# An antibody Fv against a Glaciecola four helix bundle protein

The starting design is an antibody Fv whose heavy and light chains sit across a mostly helical face of its target, a four helix bundle protein from Glaciecola. Every structure and binding outcome here comes from computation rather than experiment.

Target sequence: MYQYQLDSYERAVRAQNCGHDVDIIDCYVHLGLQRAQQCQTGADTRRVYFRVISTLEEAMCDHLLSAHWRQHCFRVIKRLTPLIFEILNENEYRKLIAKISSLAEYFLPTKRSQQSR

Starting design: VH: EVKLEESGGGLVQPGGSLKLSCAASGFTLDDYQMSWVRQTPDKRLELVAATSKGFRRIYYPDSVKGRFTISRDRAKNTLYLQMSSLKSEDTAMYYCTRTSDPSYGLFDYWGQGTLVTVSA VL: DIVMTQSQKFMSTSVGDRVTVTCKASQNGFNFVAWYQQKPGQSPKGLIYSDDFRASGVPDRFIGSGSGTDFTLTISNVQSGDLAEYFCQQYDGLRRTFGAGTKLELK

A model of the two together, with the target as the first chain:
Amino acid sequence: MYQYQLDSYERAVRAQNCGHDVDIIDCYVHLGLQRAQQCQTGADTRRVYFRVISTLEEAMCDHLLSAHWRQHCFRVIKRLTPLIFEILNENEYRKLIAKISSLAEYFLPTKRSQQSR
Amino acid sequence: EVKLEESGGGLVQPGGSLKLSCAASGFTLDDYQMSWVRQTPDKRLELVAATSKGFRRIYYPDSVKGRFTISRDRAKNTLYLQMSSLKSEDTAMYYCTRTSDPSYGLFDYWGQGTLVTVSA
Amino acid sequence: DIVMTQSQKFMSTSVGDRVTVTCKASQNGFNFVAWYQQKPGQSPKGLIYSDDFRASGVPDRFIGSGSGTDFTLTISNVQSGDLAEYFCQQYDGLRRTFGAGTKLELK
């Protein structure tokens, strides 16, 4: 039951095909965190967290999606990083943060670009 | 109800030592990131020690590294700050803090503080 | 380490006004900003986390904003109870650095 809901929201986040309301992204993350809390092993919990992060990262970098959608994905990734810190060692954490920061700088518009769309 | 209650502050001479306590209730210490934050007389806030969940990682800023030690007693659900080689610039109100959730990073609960005065 | 600069130490306002407290990070990058309120004789209280999310029980007239190096806390329809000191804070893992604070005073 929960698997179908998470998969459905995940597809909607990747494609922005169920409207433009960024609440869809927030719901996806909520369901993903719920799934992670139900996991029996640390490996499964880690796998779910990286699944959510990867989905948000892919959507953030997809120029076919609206700027507002892509910026919200980045905003949500930022919110999740204290949790990611707890499951990664220092080197893994620093590499992940550096990657996400570089991708956001390259793919996301500046404040001036946000006004244009 | 989440509650943090600091104790053990007082007047101490430079070079002295002091151990602060923070009794926690309403939650288990090891399930959260815990920190000590001080506020100096000029109202500036400074982190002086922090732990990840279960004390797996510990951070000290350079200003106190080697002089301050964060620890806990799981049975008493109490956080400690052992301070040694105290200096006048360590004079401050010392707060025990909890991060609201590892996902968010906010200090959502603060104790009332315990005053440490380092004076000759 | 990141330095968080609150360039205004004091700001004067009137009840009903809109006021904006600013905070600048010393480095561009992956900065997470929280905001705290401290009234005289009290411990700090969390208002905003992850740049623009309000903590539980915080009125919606408190609005966090910003990205990169430039962050703001806007208080609309200022109330007398909002007269306090406001601190920004950057966080990264276990590391935390605070701004020097901005005191909001009544005109």
């Amino acid at each position: 039951m929960y698997q179908y809901q998470l998969d459905s929201y995940e597809r909607a986040v990747r494609a922005q095909n169920c409207g433009h309301d960024v609440d869809i992204i927030d719901c996806y993350v909520h369901l993903g965190l719920q799934r992670a809390q139900q996991c029996q092993t640390g490996a499964d919990t880690r796998r779910v967290y990286f699944r959510v992060i990867s989905t948000l990262e892919e959507a953030m970098c997809d120029h076919l999606l609206s700027a507002h959608w892509r910026q919200h994905c980045f905003r949500v990734i930022k919110r999740l990083t204290p949790l990611i810190f707890e499951i990664l060692n220092e080197n893994e954490y620093r590499k992940l943060i550096a990657k996400i920061s570089s991708l956001a700088e390259y793919f996301l518009p500046t404040k001036r670009s946000q006004q244009s769309r | 109800e989440v509650k943090l209650e600091e104790s053990g502050g007082g007047l101490v001479q430079p070079g002295g030592s002091l151990k602060l306590s923070c009794a926690a209730s309403g939650f288990t210490l090891d399930d959260y990131q815990m920190s000590w934050v001080r506020q100096t007389p000029d109202k500036r806030l400074e982190l002086v020690a922090a732990t990840s969940k279960g004390f797996r990682r510990i951070y000290y800023p350079d200003s106190v590294k080697g002089r301050f030690t964060i620890s806990r007693d799981r049975a008493k659900n109490t956080l400690y700050l052992q301070m040694s080689s105290l200096k006048s610039e360590d004079t401050a109100m010392y707060y025990c803090t909890r991060t609201s959730d590892p996902s968010y990073g906010l200090f959502d609960y603060w104790g009332q503080g315990t005053l440490v005065t380092v004076s000759a | 380490d990141i330095v968080m600069t609150q360039s205004q130490k004091f700001m004067s306002t009137s009840v009903g006004d809109r006021v904006t407290v600013t905070c600048k990070a010393s480095q561009n990058g992956f900065n997470f900003v929280a905001w705290y309120q401290q009234k005289p004789g009290q411990s700090p209280k969390g208002l905003i986390y992850s740049d623009d999310f309000r903590a539980s029980g915080v009125p919606d007239r408190f609005i966090g904003s910003g990205s990169g190096t430039d962050f703001t806390l806007t208080i609309s329809n200022v109330q007398s109870g909002d007269l306090a000191e406001y601190f920004c804070q950057q966080y990264d893992g276990l590391r935390r650095t605070f701004g020097a604070g901005t005191k909001l005073e009544l005109k």

Numbering is sequential along each chain, and binder residues are always marked heavy or light. Heavy Gln33, Lys53 and Arg56 gather around target Glu86. Light Phe30 lies against a largely hydrophobic patch, light CDR-L2 faces target Arg75, Lys78 and Arg79, and light CDR-L3 reaches target Phe85, Tyr93 and Arg94.

## Around target Phe85

Following heavy R57Y, the binder is predicted to hold the target less tightly. Heavy Arg57, in CDR-H2, hydrogen-bonds to the backbone of target Phe85 and Leu88, rests against Phe85 and Asn89, and forms a salt bridge with Glu90. Tyrosine keeps only the Asn89 contact. Those losses need not be the cause, as the bulky ring may simply fit poorly.

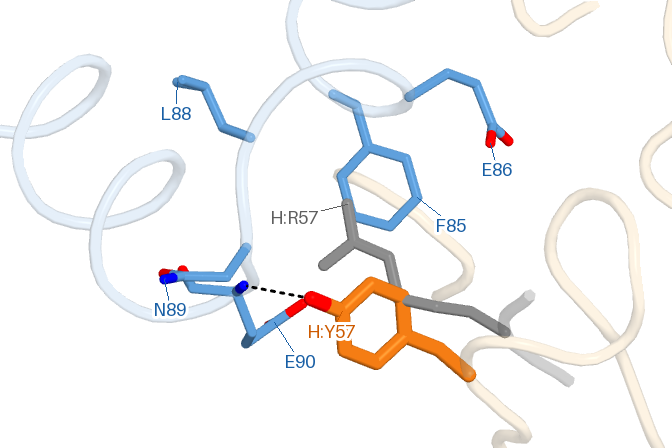
Heavy R57Y near target Phe85, Asn89 and Glu90, with the old side chain gray, the new one orange and target residues blue. In every panel, a dashed line is a polar contact in that particular model; some don't hold up in repeat predictions, and the text doesn't count them.

The light G93F mutant looks like a far worse binder than the running best in the prediction. Light Gly93, in CDR-L3, only grazes target Phe85 and Tyr93. The phenylalanine cannot be placed reliably, so crowding is only a guess.

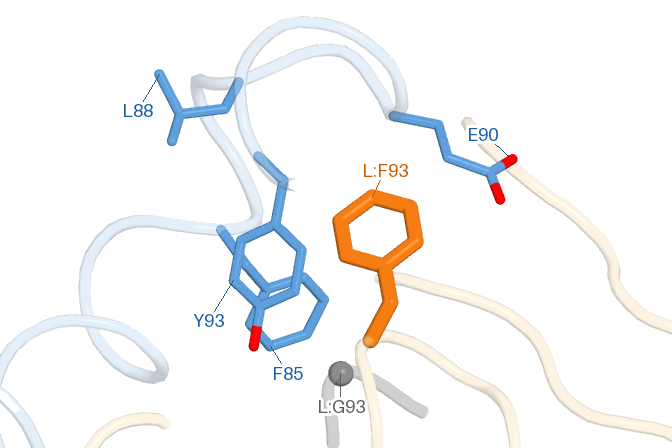
Light G93F near target Phe85 and Tyr93.

Adding heavy R57K should make binding about the same. Lysine preserves the backbone hydrogen bonds and the packing against target Phe85, but gives up Asn89 and Glu90. Elsewhere, heavy Tyr104 meets target Leu83, and heavy Arg56 loses its salt bridge to target Glu86. The starting design remains the running best.

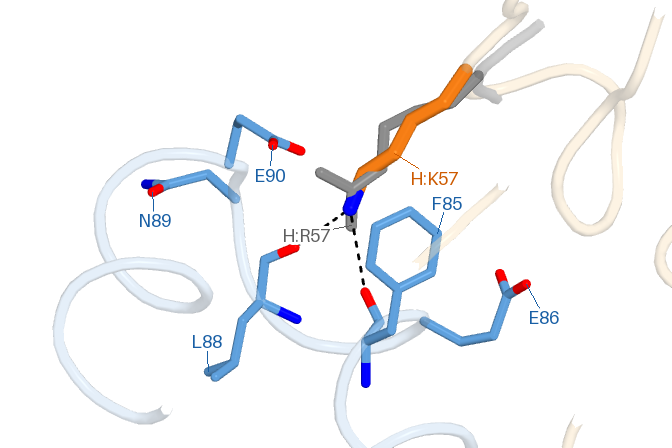
Heavy R57K beside target Phe85, Leu88 and Glu90.

## Along target Lys78, Thr81 and Pro82

Computed against the running best, light F30L+N31I is positive for binding, and both CDR-L1 substitutions carry forward. Light Leu30 keeps the phenylalanine's contacts with target Phe74, Lys78, Ile97, Ile100 and Ser101, drops Thr81, and adds a hydrogen bond from its backbone to Ser101. Light Ile31 retains the asparagine's backbone bond to target Lys78. Nearby, light Phe32 gains target Pro82, while light Asp92 loses its hydrogen bond to target Tyr93. Leucine may settle more easily into this patch, but neither substitution can be credited alone.

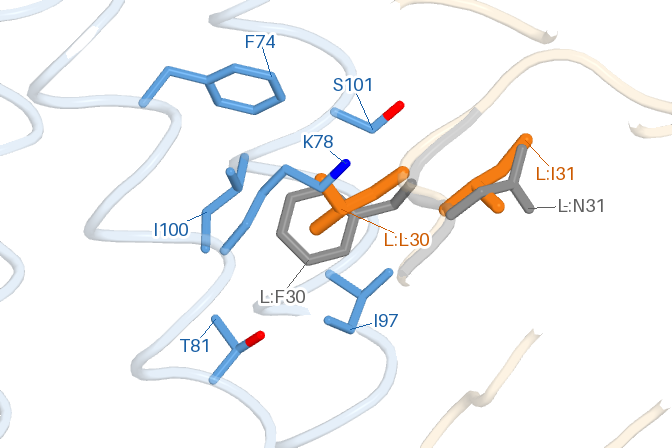
Light F30L+N31I with target Phe74, Lys78, Ile97 and Ser101.

In this binder, light Y91W reduces predicted binding. Both rings lie against target Pro82, so the contacts do not explain the difference.

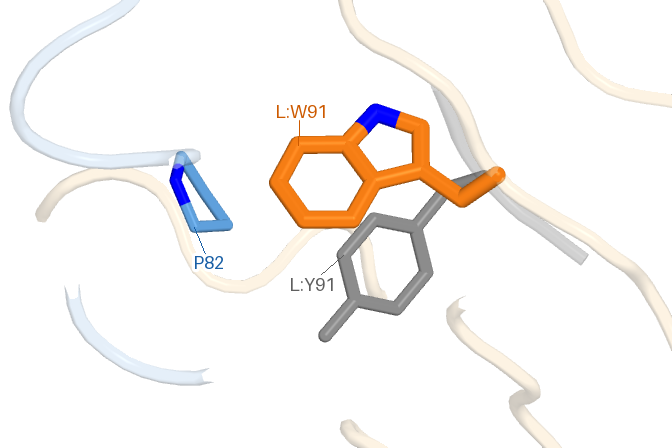
Light Y91W beside target Pro82.

Following light F32N, the binder is expected to grip the target more tightly, and this mutant becomes the running best. Light Phe32 leans on target Lys78, Thr81, Pro82 and Ile97. Asparagine keeps only the Lys78 packing, but hydrogen-bonds to that residue's backbone and to Thr81. Light Leu30 also regains target Thr81, and light Asp92 its bond to target Tyr93. A small amide probably satisfies polar groups that a ring can only cover.

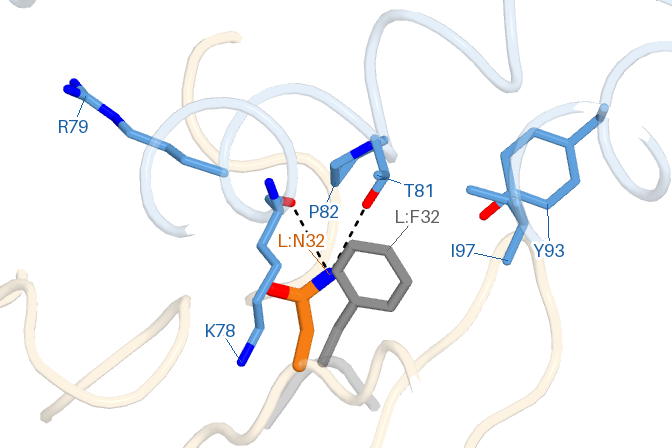
Light F32N with target Lys78, Thr81 and Pro82.

## Across the light chain loops

The modelled light G29T mutant looks neither better nor worse than the running best. Threonine, like glycine, merely brushes target Ser101, while neighbouring light Leu30 shifts its packing from target Thr81 to Ser101.

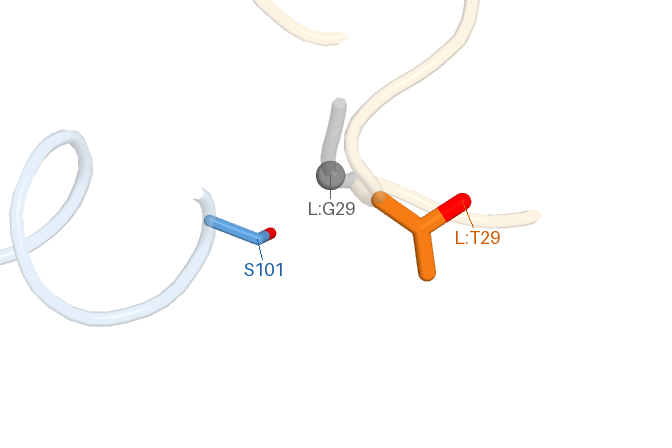
Light G29T near target Ser101.

Adding light L94I should leave binding essentially unchanged. Either side chain sits against target Phe85, which suggests that this hydrophobic contact tolerates different branching.

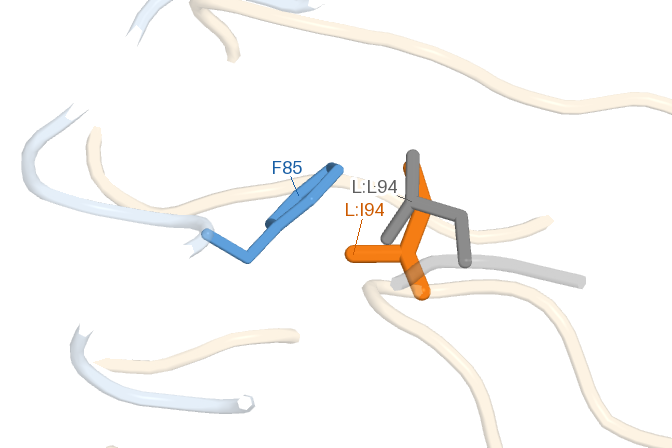
Light L94I beside target Phe85.

For light N32D+F53R, the computed outcome is negative for binding. Light Asp32 still packs against target Lys78 and bonds to Thr81, but lacks the amide donor and loses the bond to the Lys78 backbone. Light Phe53 lies against target Arg75 and Arg79, whereas arginine keeps only Arg79 and brings a like charge close to it. Either the missing bond or the repulsion could be responsible.

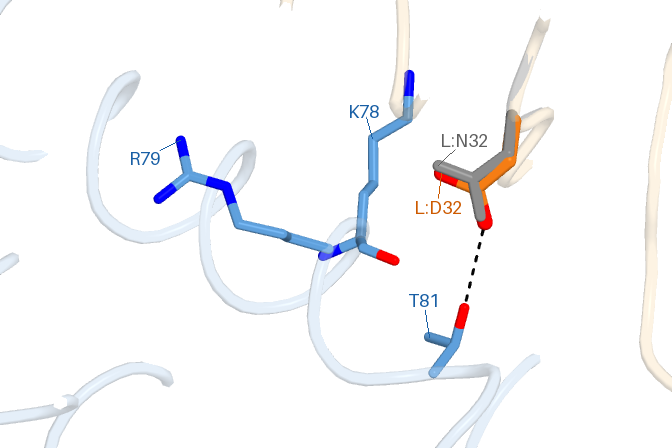
Light N32D with target Lys78, Arg79 and Thr81.

In this binder, light N28Q+L30W does not appreciably alter predicted binding. Neither amide at light position 28 has a lasting target contact. Light Trp30 covers the same patch as leucine, with packing against target Ser101 replacing the hydrogen bond, and light Tyr49 and Ser50 pick up contacts with target Arg79. The patch seems to accept a larger ring without rewarding it.

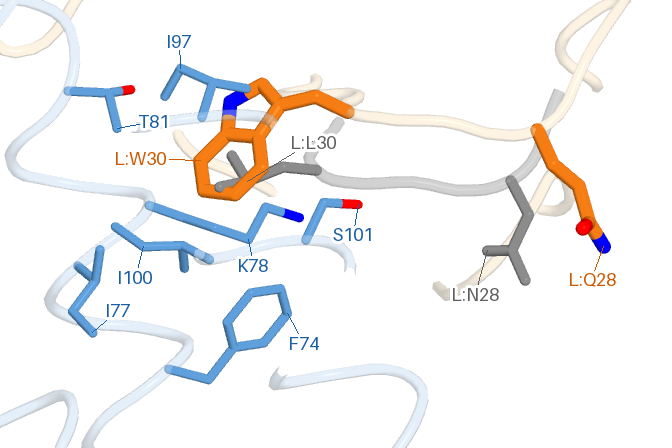
Light N28Q+L30W with target Phe74, Ile97, Ile100 and Ser101.

## The heavy chain loops and CDR-L1

Following heavy R57E+Y104H, the binder is predicted to bind about as tightly as the running best. Heavy Glu57 keeps only arginine's packing against target Phe85 and puts a negative charge near Glu90. Heavy His104, in CDR-H3, skims target Pro82 as tyrosine does, and light Asp52 loses its salt bridge to target Arg75. New hydrogen bonds may compensate: heavy Arg56 to target Leu88, light Asp92 to target Arg94, and light Gly93 to target Tyr93.

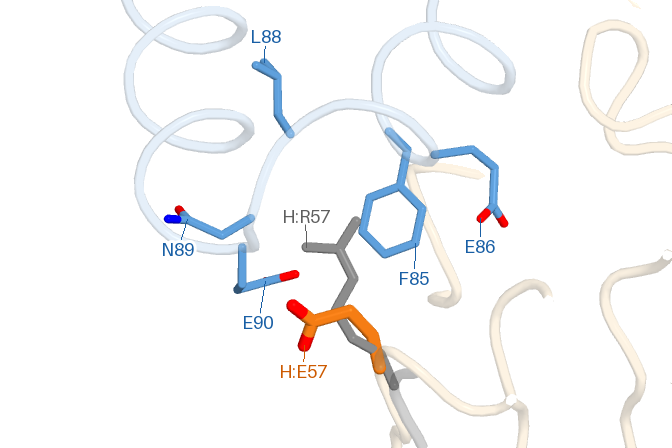
Heavy R57E near target Phe85 and Glu90.

The light I31R mutant looks comparable to the running best in predicted binding. The hydrogen bond to target Lys78 comes from the binder's backbone and survives, which may be why the side chain matters little. Light Leu30 loses target Thr81 and exchanges its Ser101 hydrogen bond for packing.

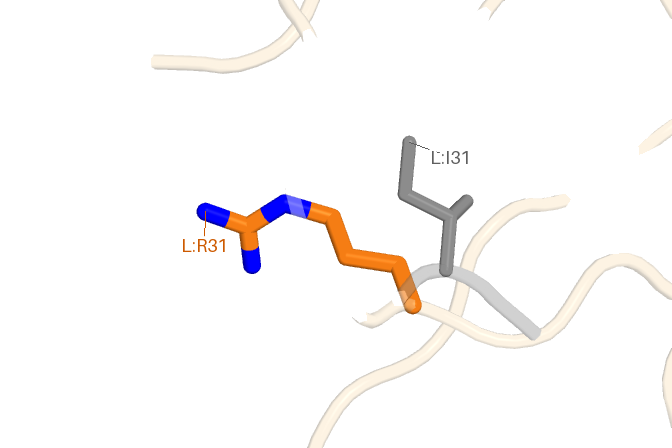
Light I31R, with no target residue close enough to be drawn.

Adding heavy R57S+Y104L should make little difference to binding. Serine sheds arginine's hydrogen bonds and salt bridge and scarcely reaches target Phe85. Heavy Leu104 loses even the faint contact with target Pro82, and light Leu30 lets go of target Thr81 and Ser101. Heavy Arg57 apparently contributes less than its many contacts suggest.

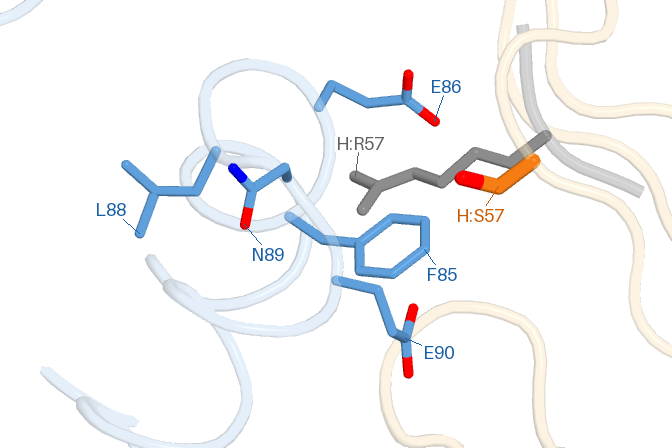
Heavy R57S near target Phe85, Leu88 and Glu90.

## CDR-L3 and target Tyr93

Computed against the running best, still light F30L+N31I+F32N, light G93L is strongly negative for binding. Where glycine hardly meets the target, leucine presses against target Phe85, Glu90, Tyr93 and Arg94. Heavy Arg57 loses its salt bridge to target Glu90, and light Leu30 its contact with target Thr81. As with phenylalanine, the side chain may crowd the interface or disturb a loop shape that needs glycine.

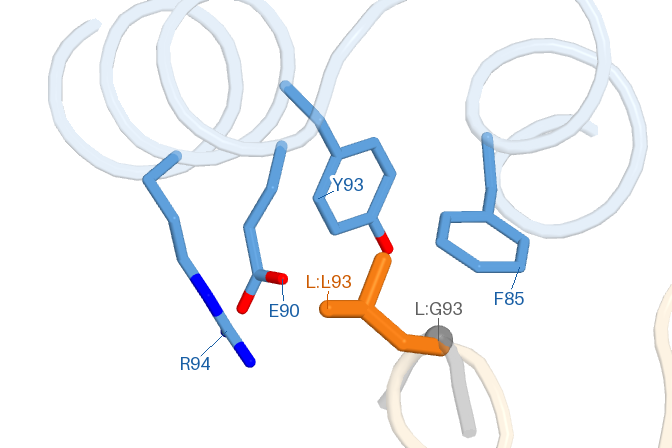
Light G93L among target Phe85, Glu90, Tyr93 and Arg94.

In this binder, light L30Y+G93Q weakens predicted binding. Light Tyr30 keeps most of leucine's contacts but loses target Ile100 and Ser101. Light Gln93 pushes against target Phe85 and Tyr93, and the bridge from heavy Arg57 to target Glu90 again disappears. Light Tyr49 and Ser50 gain target Arg79, and light Arg95 is no longer near target Arg94, seemingly without making up the cost. Replacing glycine is a plausible culprit, though the tyrosine may contribute.

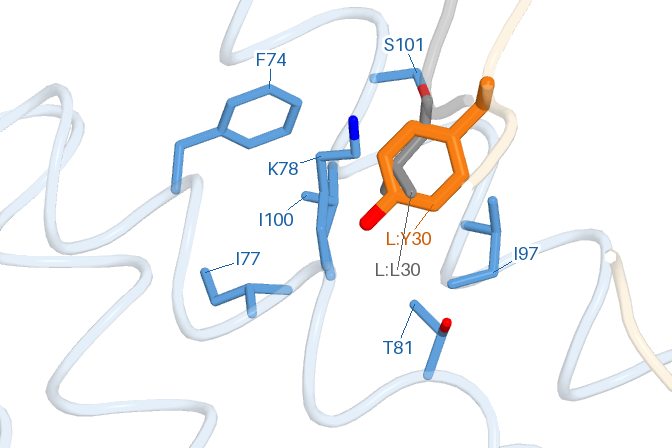
Light L30Y with target Phe74, Ile97, Ile100 and Ser101.

## CDR-L2 and target Arg79

Following light F53L, the binder is predicted to bind more tightly, and the substitution is kept. Phenylalanine spans target Arg75 and Arg79, while leucine touches only Arg79. Light Asp52 loses its salt bridge to target Arg75, and light Leu30 its contact with target Thr81. These losses do not explain the gain, although a smaller, uncharged side chain may fit better along the arginine.

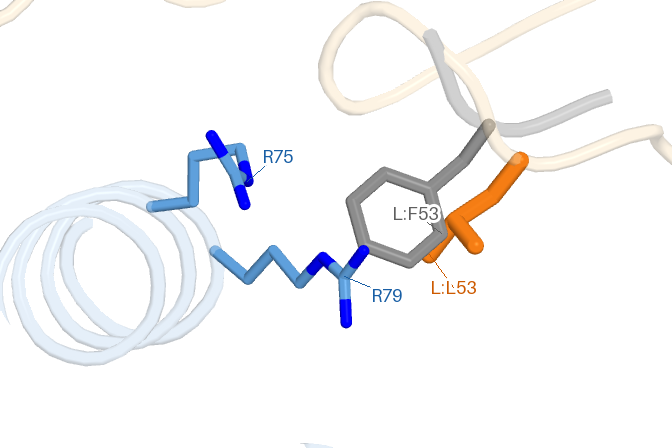
Light F53L beside target Arg75 and Arg79.

## The whole interface

The best design overall carries light F30L+N31I+F32N+F53L with an unchanged heavy chain. It is predicted to bind far better than the start, and its interface is modelled with confidence.

Final design: VH: EVKLEESGGGLVQPGGSLKLSCAASGFTLDDYQMSWVRQTPDKRLELVAATSKGFRRIYYPDSVKGRFTISRDRAKNTLYLQMSSLKSEDTAMYYCTRTSDPSYGLFDYWGQGTLVTVSA VL: DIVMTQSQKFMSTSVGDRVTVTCKASQNGLINVAWYQQKPGQSPKGLIYSDDLRASGVPDRFIGSGSGTDFTLTISNVQSGDLAEYFCQQYDGLRRTFGAGTKLELK

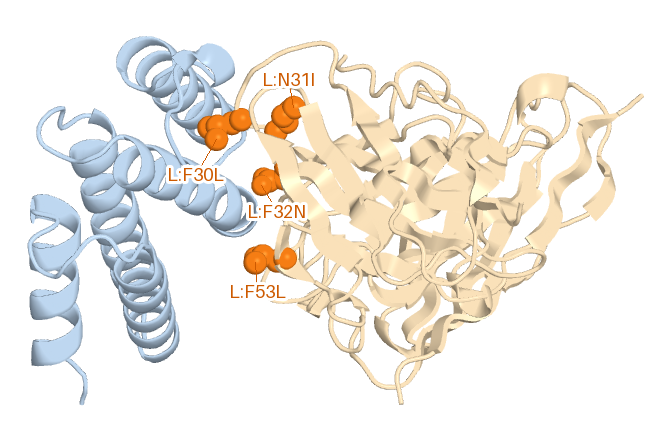
The final complex, with the target pale blue, the binder pale orange and side chains that differ from the start as orange spheres.

Against this target, the predictions favor a hydrophobic residue at light position 30 over target Phe74, Ile97 and Ile100, where leucine is sufficient. They favor asparagine at light 32, hydrogen-bonding to target Thr81 and the Lys78 backbone, and leucine at light 53 against target Arg79. Either leucine or isoleucine at light 94 can cover target Phe85.

Around these positions, light Asp51, Asp52, Asp70 and Asp92 pair with target Lys78, Arg79, Lys111 and Arg94, respectively, while heavy Gln33, Lys53 and Arg56 hold target Glu86. No mutant tests those binder positions directly.

The predictions favor keeping glycine at light 93, and avoiding tryptophan at light 91, tyrosine at the otherwise tolerant heavy 57, and the charged combination of light Asp32 and Arg53.